# Side-chain changes in an antibody Fv against sigma-70 region 2

Target, sigma-70 region 2 from Eubacteriales: MEDILSVPQTYTEYELEEITPIINKWLLTLSKKEQALFILRYWQGESVKSIAKQWNTSSNKLSGKLFRLRNNLKQALEKEGIFL

Starting Fv: VH: EVKLHQSGAELVNPGASVKISCKAPGYSFLLYELEWVKQRPGHGLEWIGEIILLFNPINYNEKFKDKATFTADTSSNTAYMQLSSLTSDDSAVYYCAKDEFAYWGQGTTVTVSS VL: DIELTQSPSSMYASLGERVTITCKASQDVDNLLNWFQQKPGKSPKTLIYHASNLLDGVPSRFSGSGSGQDYSLIISSLEFEDMGIYYCLQTYDFPVTFGGGTKLELK

Co-folded model of the target and the binder:
């Protein structure tokens, strides 16, 4: 299984070791656009407006997708015993 | 039902630094933007910036980029904001908020003595 | 920066009255507009996110509407506990900005 995200140097290995495999597995269940959206927002920190302009779509539509992605990830983490 | 708990009030001298903490139970910080907000009477609310704790990208309001520094301790699920070179203009209530401002901390009052 | 202008800045209303508070943005914010309440000495409590979605645990007498630049918070039947200051904020673009507030007082 290919890893999409690498572990940041400033993150504790214990928590990253627990969470990163779950997030990588979860990302592979998403479409390519959903993967890119999550990475741009949560890994690179780009604003929703910036992503919307780049993708020629509305900020509200992307915010709605991000909301659903966060809830879906929360459920995936909870199935692995990690509660948010 | 999610509660953000902030550190207590601070009375500090001009020119000093202060570090405010914001904590939530479990891993709730890891998936969400954590926002920092300043509130002063007569000046309304001002966004200081955000940190996304999962991978630590930070967006500062340009107004605060030389005043505030965001850090996090993922082992304790705690985010921090340090305010440097304090002046009387920094006396305010500071809030953390998460999930697009859906949930707010109780606030931390910082008073810079004159 | 996107300016948010609330109207009115303060108002008096009677129990049971329908109250409408408006927030006008300096540009289209694509419904990325939240409403929150703050009582004296208390932390903010968010009521509405993304223009019209009621947060869990918020009474159904609160609703939000609007699009583009023009947004409203509506309290269908005012209750004593609704006194306080109401704010809008936009998350459409950085920096995040806030309205100046609307103080709601009992008549």
């Amino acid at each position: 299984m290919e890893d999409i995200l690498s572990v940041p140097q400033t993150y504790t290995e214990y928590e990253l070791e627990e969470i990163t495999p779950i997030i990588n597995k979860w990302l592979l269940t998403l479409s390519k656009k959903e993967q890119a959206l999550f990475i741009l927002r949560y890994w690179q920190g780009e604003s929703v407006k910036s992503i919307a302009k780049q993708w020629n779509t509305s900020s509200n539509k992307l915010s709605g997708k991000l909301f659903r992605l966060r809830n879906n990830l929360k459920q995936a983490l909870e199935k692995e015993g990690i509660f948010l | 039902e999610v509660k953000l708990h902030q550190s207590g009030a601070e009375l500090v001298n001009p020119g000093a630094s202060v570090k405010i903490s914001c904590k939530a139970p479990g891993y709730s910080f890891l998936l969400y933007e954590l926002e920092w907000v300043k509130q002063r009477p007569g000046h309304g609310l001002e966004w200081i910036g955000e940190i996304i704790l999962l991978f630590n990208p930070i967006n500062y309001n340009e107004k605060f980029k030389d005043k505030a520094t965001f850090t996090a301790d993922t082992s304790s699920n705690t985010a921090y904001m340090q305010l440097s070179s304090l002046t009387s203009d920094d006396s305010a209530v500071y809030y953390c908020a998460k999930d697009e401002f859906a949930y707010w901390g109780q606030g931390t009052t910082v008073t810079v003595s004159s | 920066d996107i300016e948010l202008t609330q109207s009115p800045s303060s108002m008096y209303a009677s129990l049971g009255e329908r109250v409408t508070i408006t927030c006008k943005a300096s540009q289209d914010v694509d419904n990325l507009l939240n409403w929150f309440q703050q009582k004296p000495g208390k932390s903010p409590k968010t009521l509405i996110y993304h223009a019209s979605n009621l947060l869990d645990g918020v009474p159904s007498r609160f609703s939000g509407s609007g699009s583009g630049q023009d947004y409203s918070l509506i309290i269908s039947s005012l209750e004593f506990e609704d006194m306080g200051i109401y704010y809008c904020l936009q998350t459409y673009d950085f920096p995040v900005t806030f309205g100046g507030g609307t103080k709601l007082e009992l008549k």

All structures and binding effects described here are computed, not measured. Binder residues carry the prefix H: (heavy chain) or L: (light chain), and target residues have none. Numbering runs sequentially along each chain and follows no antibody scheme.

In the starting model, CDR-H1 lies against L73, K74, L77 and the target's C-terminal L84, while CDR-H2 covers I23, F38 and R41 to G45. H:E33 and H:E50 form salt bridges with R41, as H:D99 does with R70. The light chain meets a polar patch of S47, K49, S59 and N60. Each round modifies the baseline, the best design so far.

## CDR-H1, CDR-H2 and the light-chain edge

Round 1 changes S to F at position H:28 and L to I at position L:55. The serine rests on L84, and the leucine has no stable contact. Against the baseline, the pair is predicted to give a better binder, and it is kept. H:F28 lies against K74, and the CDR-H2 backbone gains hydrogen bonds to Y11. The ring plausibly buries more surface, though neither change is tested alone.

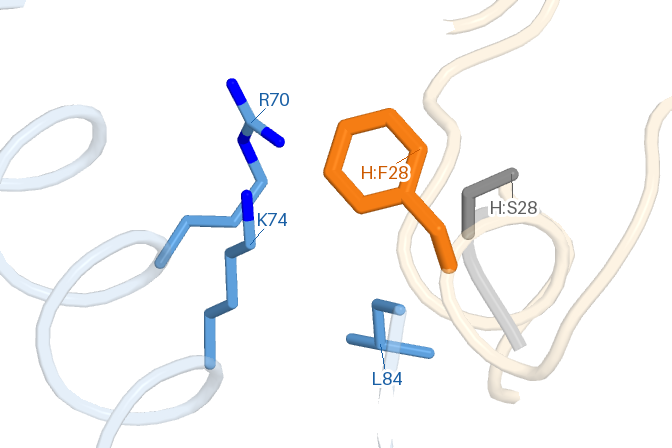
S to F at position H:28 with R70, K74 and L84; in close-ups the old side chain is gray, the new one orange and target residues blue. Each close-up shows one of several predicted models, with close polar atoms joined by dashes; a bond that most other predictions lack is treated as absent in the text.

Round 2 changes P to Q at position H:57, where proline touches Y42, W43 and G45. Modeling suggests a large loss of affinity, and proline stays. No reliable pose emerges, so the new contacts are unknown. Proline's rigid ring may shape the loop for this surface.

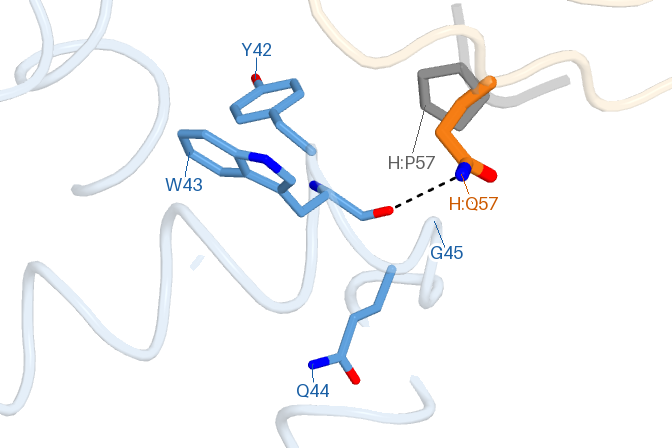
P to Q at position H:57, with Y42, W43, Q44 and G45.

Round 3 changes I to K at position H:58, a CDR-H2 residue without a lasting target contact. The variant looks like a better binder in the model and becomes the baseline. Lysine makes no stable contact either, so the contacts do not explain the gain.

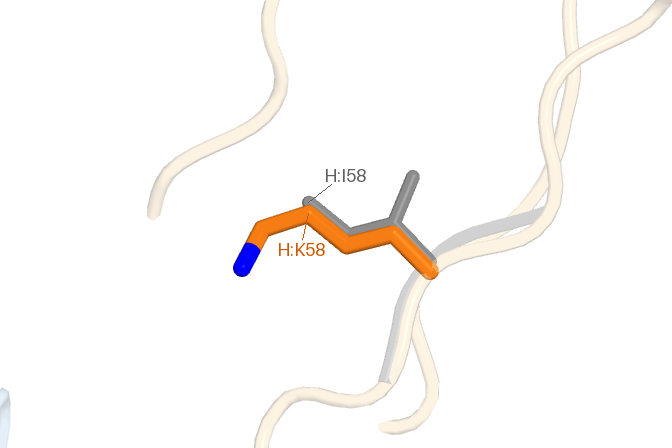
I to K at position H:58, with no target residue near enough to draw.

Round 4 changes L to Y at position H:31 and D to W at position L:93. The leucine sits against R70, L73 and K74, and the aspartate pairs with K49. With both changes in place, predicted affinity falls steeply, and they are dropped. The model cannot place this binder reliably. Crowding at the helix or loss of the salt bridge could be responsible.

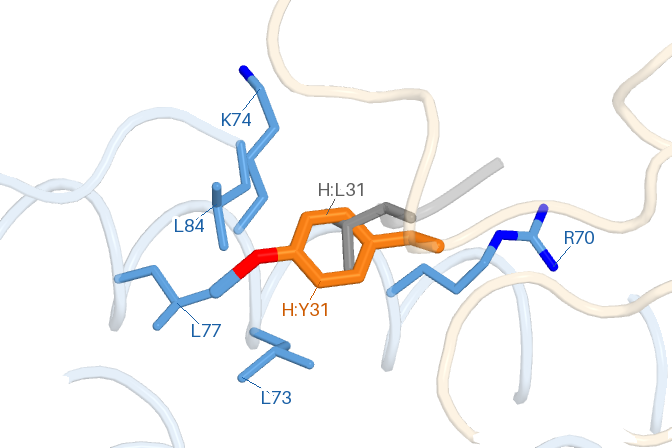
L to Y at position H:31, with R70, L73, K74, L77 and L84.

Round 5 changes L to I at position H:30, which touches L84, and Y to D at position L:92, which touches K49 and S59. The pair is predicted to improve on the baseline and is carried forward. H:I30 contacts Y11 and L84, and new backbone hydrogen bonds join CDR-H1 to F83 and L84. L:D92 takes over the K49 salt bridge from L:D93 and hydrogen-bonds to S59. Either the backbone pairing or the better polar match could account for the gain.

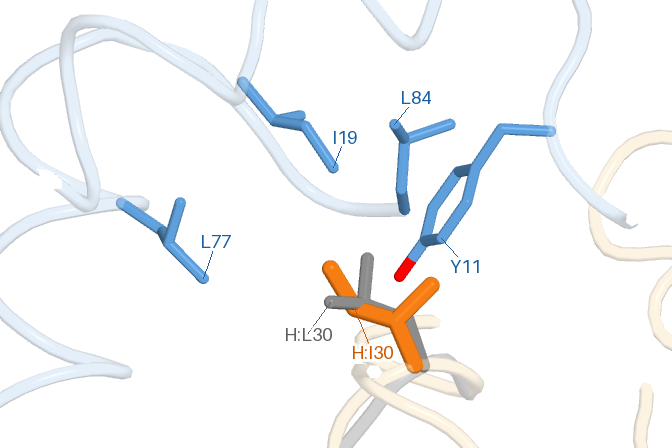
L to I at position H:30, with Y11, I19, L77 and L84.

## The CDR-H2 tip

Round 6 changes L to I at position H:54, where leucine contacts F38 and its backbone bonds to Y11. Modeling suggests that the binder loses affinity, so leucine stays. Isoleucine lies against I23 and Y42 instead, and framework residue H:T74 loses its hydrogen bonds to T10. Branching next to the backbone probably seats the tip less well.

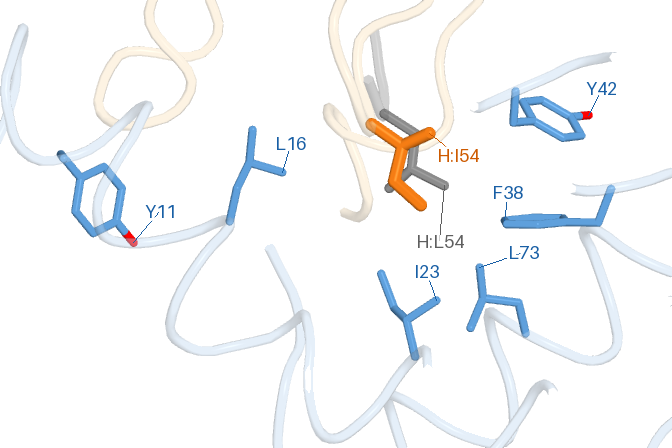
L to I at position H:54, with Y11, I23, F38 and Y42.

Round 7 changes F to E at position H:55 and D to Q at position L:30. The phenylalanine nestles among L5, I23, F38, Y42 and W43, while the aspartate hydrogen-bonds to S58 and N60. In the model the variant looks like a far worse binder, and it is discarded. The pose shifts, leaving H:E55 on W43 alone and L:Q30 on S59. A charge in a hydrophobic pocket is the likely cost, although this round cannot separate the changes.

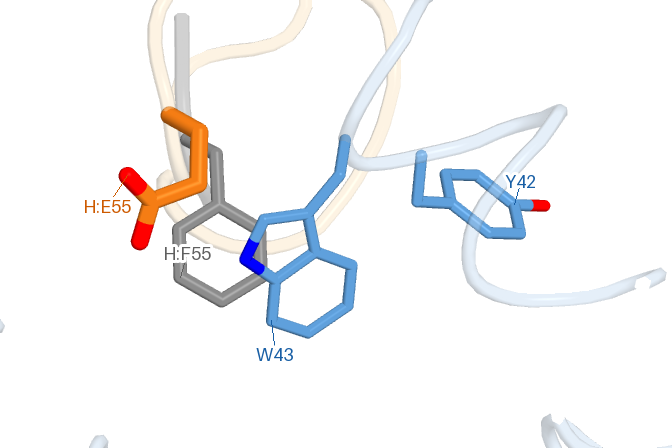
F to E at position H:55, with Y42 and W43 and the old binder overlaid on the new pose.

Round 8 changes F to Y at position H:55, in the same pocket, and D to W at position L:92, the partner of K49 and S59. Computed affinity falls, and neither change is kept. H:Y55 hydrogen-bonds to T20 and reaches P8 and L16, but leaves I23, F38 and Y42. L:W92 keeps both partners without the salt bridge. The hydroxyl may draw the ring out of place, and the missing charge may also count.

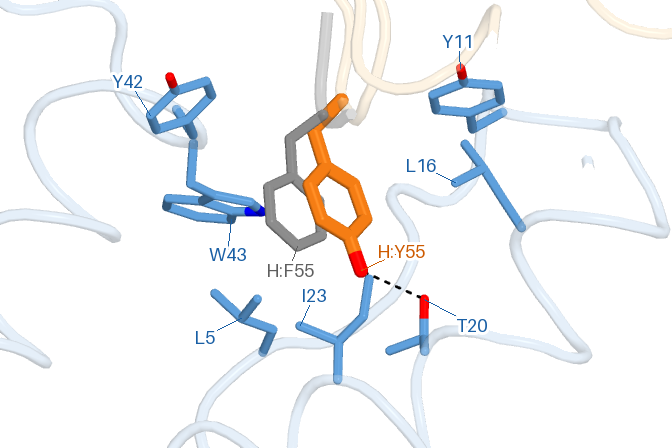
F to Y at position H:55, with L5, L16, T20, I23, Y42 and W43.

## The heavy-chain loops and the target's C terminus

Round 9 changes Y to I at position H:27 and F to L at position H:28. Both rings touch F83, and H:F28 also meets K74, L77 and E78. The pair is predicted to leave a much poorer binder and is rejected. H:I27 moves to L77 and I82, H:L28 keeps only K74, and backbone bonds to F83 and L84 are lost. The rings may help hold the target's tail alongside the loop.

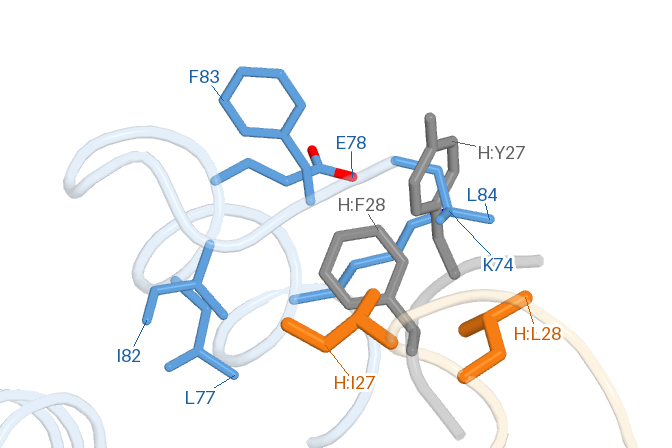
Y to I at position H:27 and F to L at position H:28, with K74, L77, E78, I82, F83 and L84.

Round 10 changes L to I at position H:31, against R70, L73 and K74, and F to L at position H:55, in the hydrophobic pocket. Modeling indicates a large affinity loss, so the baseline stands. The binder shifts, with H:I31 retaining only L73 and H:L55 only W43. Both replacements are nonpolar, which suggests that shape or size matters at one or both sites.

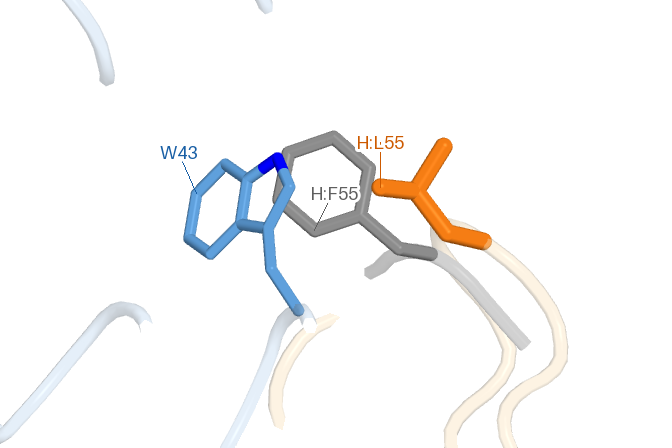
F to L at position H:55, with W43 and the old binder overlaid on the new pose.

Round 11 changes F to M at position H:29, whose backbone bonds to L84, and I to Y at position H:52, which touches R41 and Y42. The modeled variant looks far weaker and is set aside. H:M29 has no stable contact. H:Y52 adds a hydrogen bond to R41, but H:E33 loses its bond to Y42 and H:F28 leaves F83. Tyrosine may crowd its neighbors, or methionine may support CDR-H1 less well.

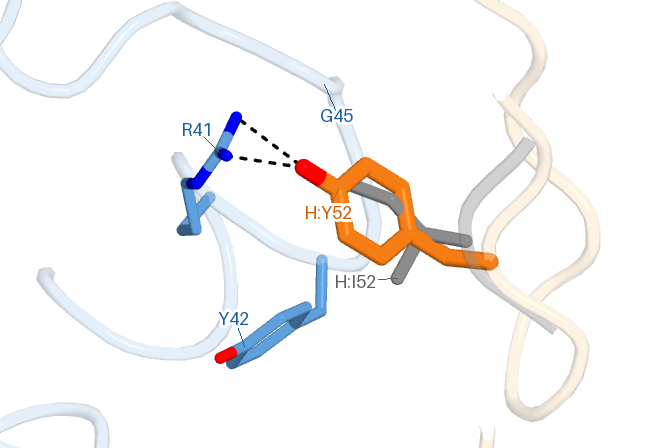
I to Y at position H:52, with R41, Y42 and G45.

Round 12 changes L to I at position H:53, which grazes Y11, and A to S at position H:102, a CDR-H3 residue without stable contact. Predicted affinity rises, and both changes join the baseline. H:I53 only brushes T10 and Y11, and H:S102 remains unengaged. Nearby, H:F55 gains I4 and H:N56 gains V7, while H:E33 loses a salt bridge to R70. The benefit is probably indirect and cannot be assigned to either change.

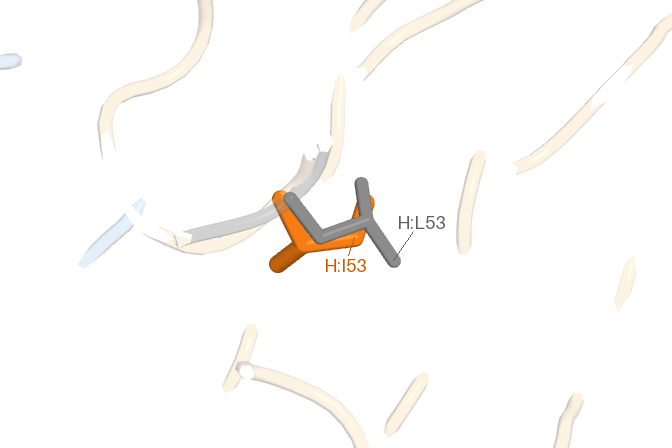
L to I at position H:53, with no target residue near enough to draw.

## The light-chain loops and their heavy-chain counterparts

Round 13 changes N to F at position L:31, which lightly touches N60. Binding is predicted to stay about the same, and the change is not adopted. The ring rests on N60, but L:D30 loses a backbone hydrogen bond to that residue, so the effects may cancel.

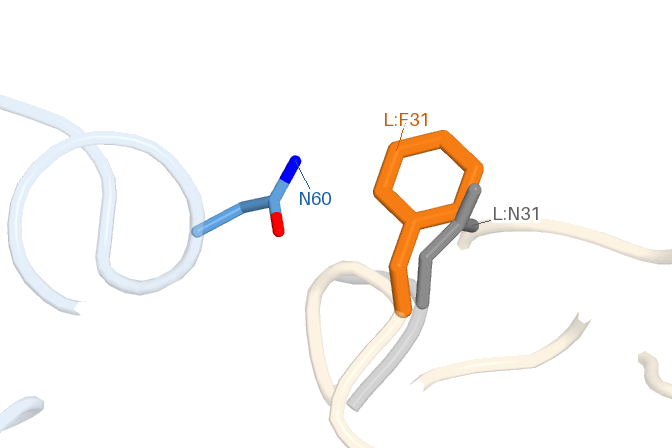
N to F at position L:31, with N60.

Round 14 changes I back to L at position H:30, against Y11 and L84, and D to L at position L:92, which bonds to K49 and S59. Modeling suggests reduced affinity, and the baseline is retained. H:L30 keeps the isoleucine's contacts, whereas L:L92 loses the salt bridge and hydrogen bond. That points tentatively to L:92, even though L:D93 resumes pairing with K49.

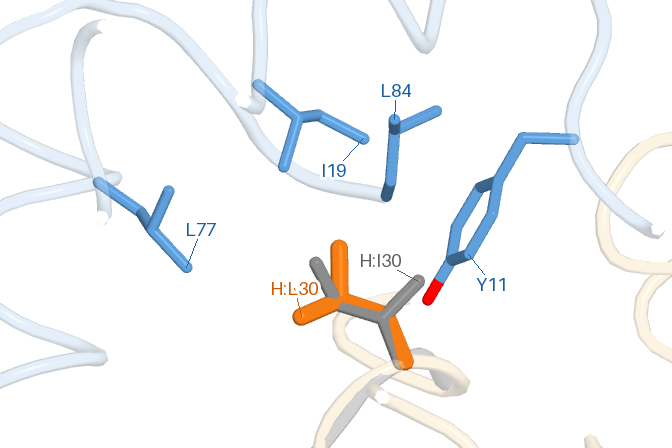
I to L at position H:30, with Y11, I19, L77 and L84.

Round 15 changes D to Y at position L:28, in marginal contact with K49. The variant looks neither better nor worse in the model, and aspartate stays. Tyrosine finds no stable partner, consistent with a position on the rim.

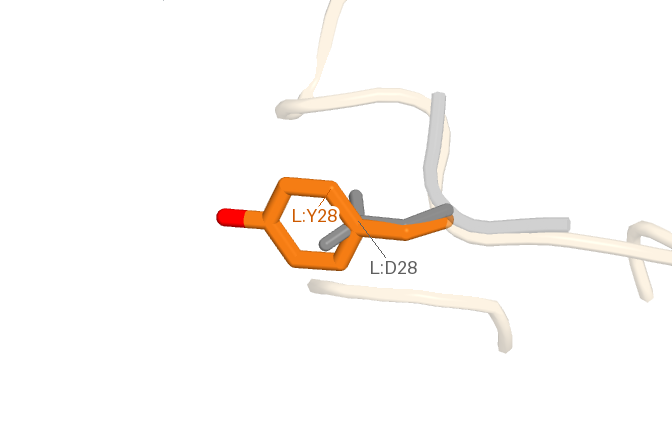
D to Y at position L:28, with no target residue near enough to draw.

Round 16 changes F to R at position H:28, where the ring contacts K74, E78 and F83. Computed affinity drops sharply, and phenylalanine stays. Arginine touches only L84, and the CDR-H1 backbone bonds to F83 and L84 disappear. Serine and leucine also lack the F83 contact, suggesting that this site prefers an aromatic ring.

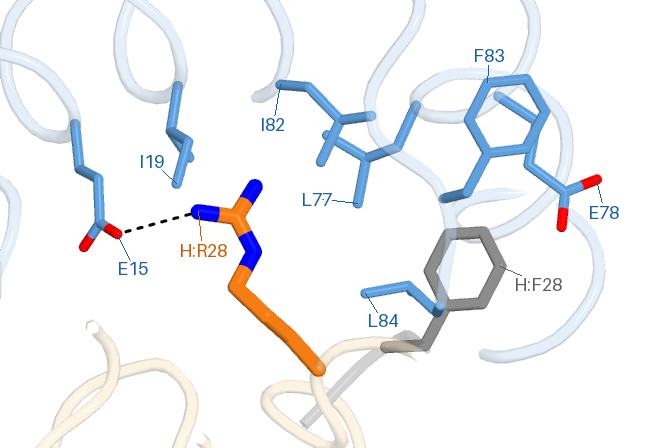
F to R at position H:28, with L77, E78, I82, F83 and L84.

Round 17 changes P to L at position H:57, against Y42, W43 and G45, and L to P at position L:32, against S59 and N60. The pair is predicted to give a much poorer binder and is dropped. H:L57 keeps the same partners, L:P32 loses N60, and H:L31 loses R70. As with glutamine at H:57, altered loop shape is a plausible cause, here in either chain.

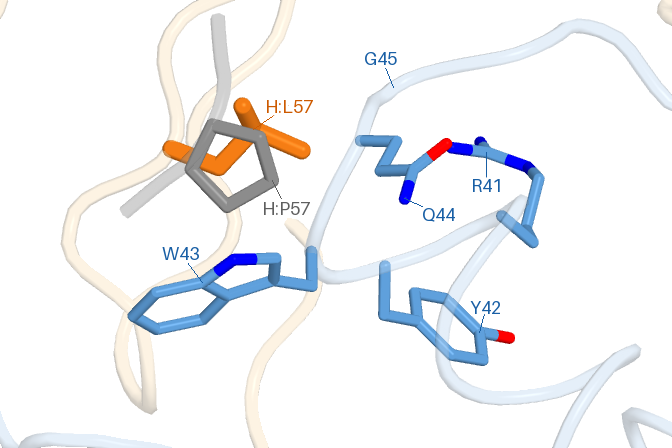
P to L at position H:57, with R41, Y42, W43, Q44 and G45.

Round 18 changes D to Q at position L:30, which hydrogen-bonds to S58, S59 and N60. Modeling suggests that affinity roughly holds, and the baseline is unchanged. Glutamine simply rests on S59, so those bonds seem to add little, perhaps because water competes for them. By inference, the glutamate at H:55 is the main liability in round 7.

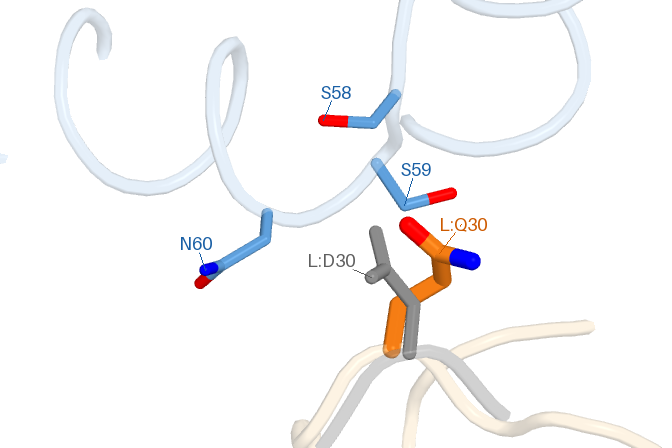
D to Q at position L:30, with S58, S59 and N60.

## The whole interface

The best design is the baseline set in round 12: VH: EVKLHQSGAELVNPGASVKISCKAPGYFFILYELEWVKQRPGHGLEWIGEIIILFNPKNYNEKFKDKATFTADTSSNTAYMQLSSLTSDDSAVYYCAKDEFSYWGQGTTVTVSS VL: DIELTQSPSSMYASLGERVTITCKASQDVDNLLNWFQQKPGKSPKTLIYHASNLIDGVPSRFSGSGSGQDYSLIISSLEFEDMGIYYCLQTDDFPVTFGGGTKLELK

It carries H:F28, H:I30, H:I53, H:K58, H:S102, L:I55 and L:D92. It is predicted to bind far better than the starting Fv, and its interface is modeled with confidence.

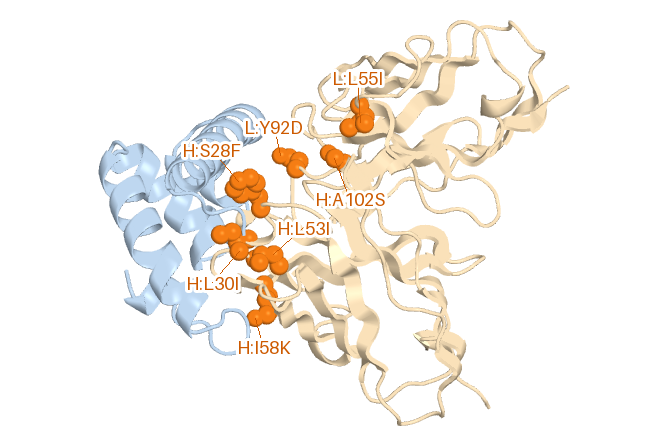
The final complex, with the target pale blue, the binder pale orange and side chains that differ from the start as orange spheres.

The predictions favor an interface carried by closely fitted, nonpolar heavy-chain residues. Phenylalanine suits both H:55, in the pocket around F38, Y42 and W43, and H:28, where CDR-H1 pairs with the backbone of the target's tail. Leucine is preferred at H:54 and proline at H:57. Paired changes give less direct support for leucine at H:31, isoleucine at H:52 and aspartate at L:92, facing K49. The acidic residues facing R41 and R70 are never varied.

The predictions disfavor charged or smaller replacements for the two phenylalanines, loss of the proline, and changes that loosen CDR-H1 from F83 and L84. Even leucine and isoleucine are not always interchangeable. Positions L:28, L:30 and L:31 tolerate the changes tried, but offer no predicted gain.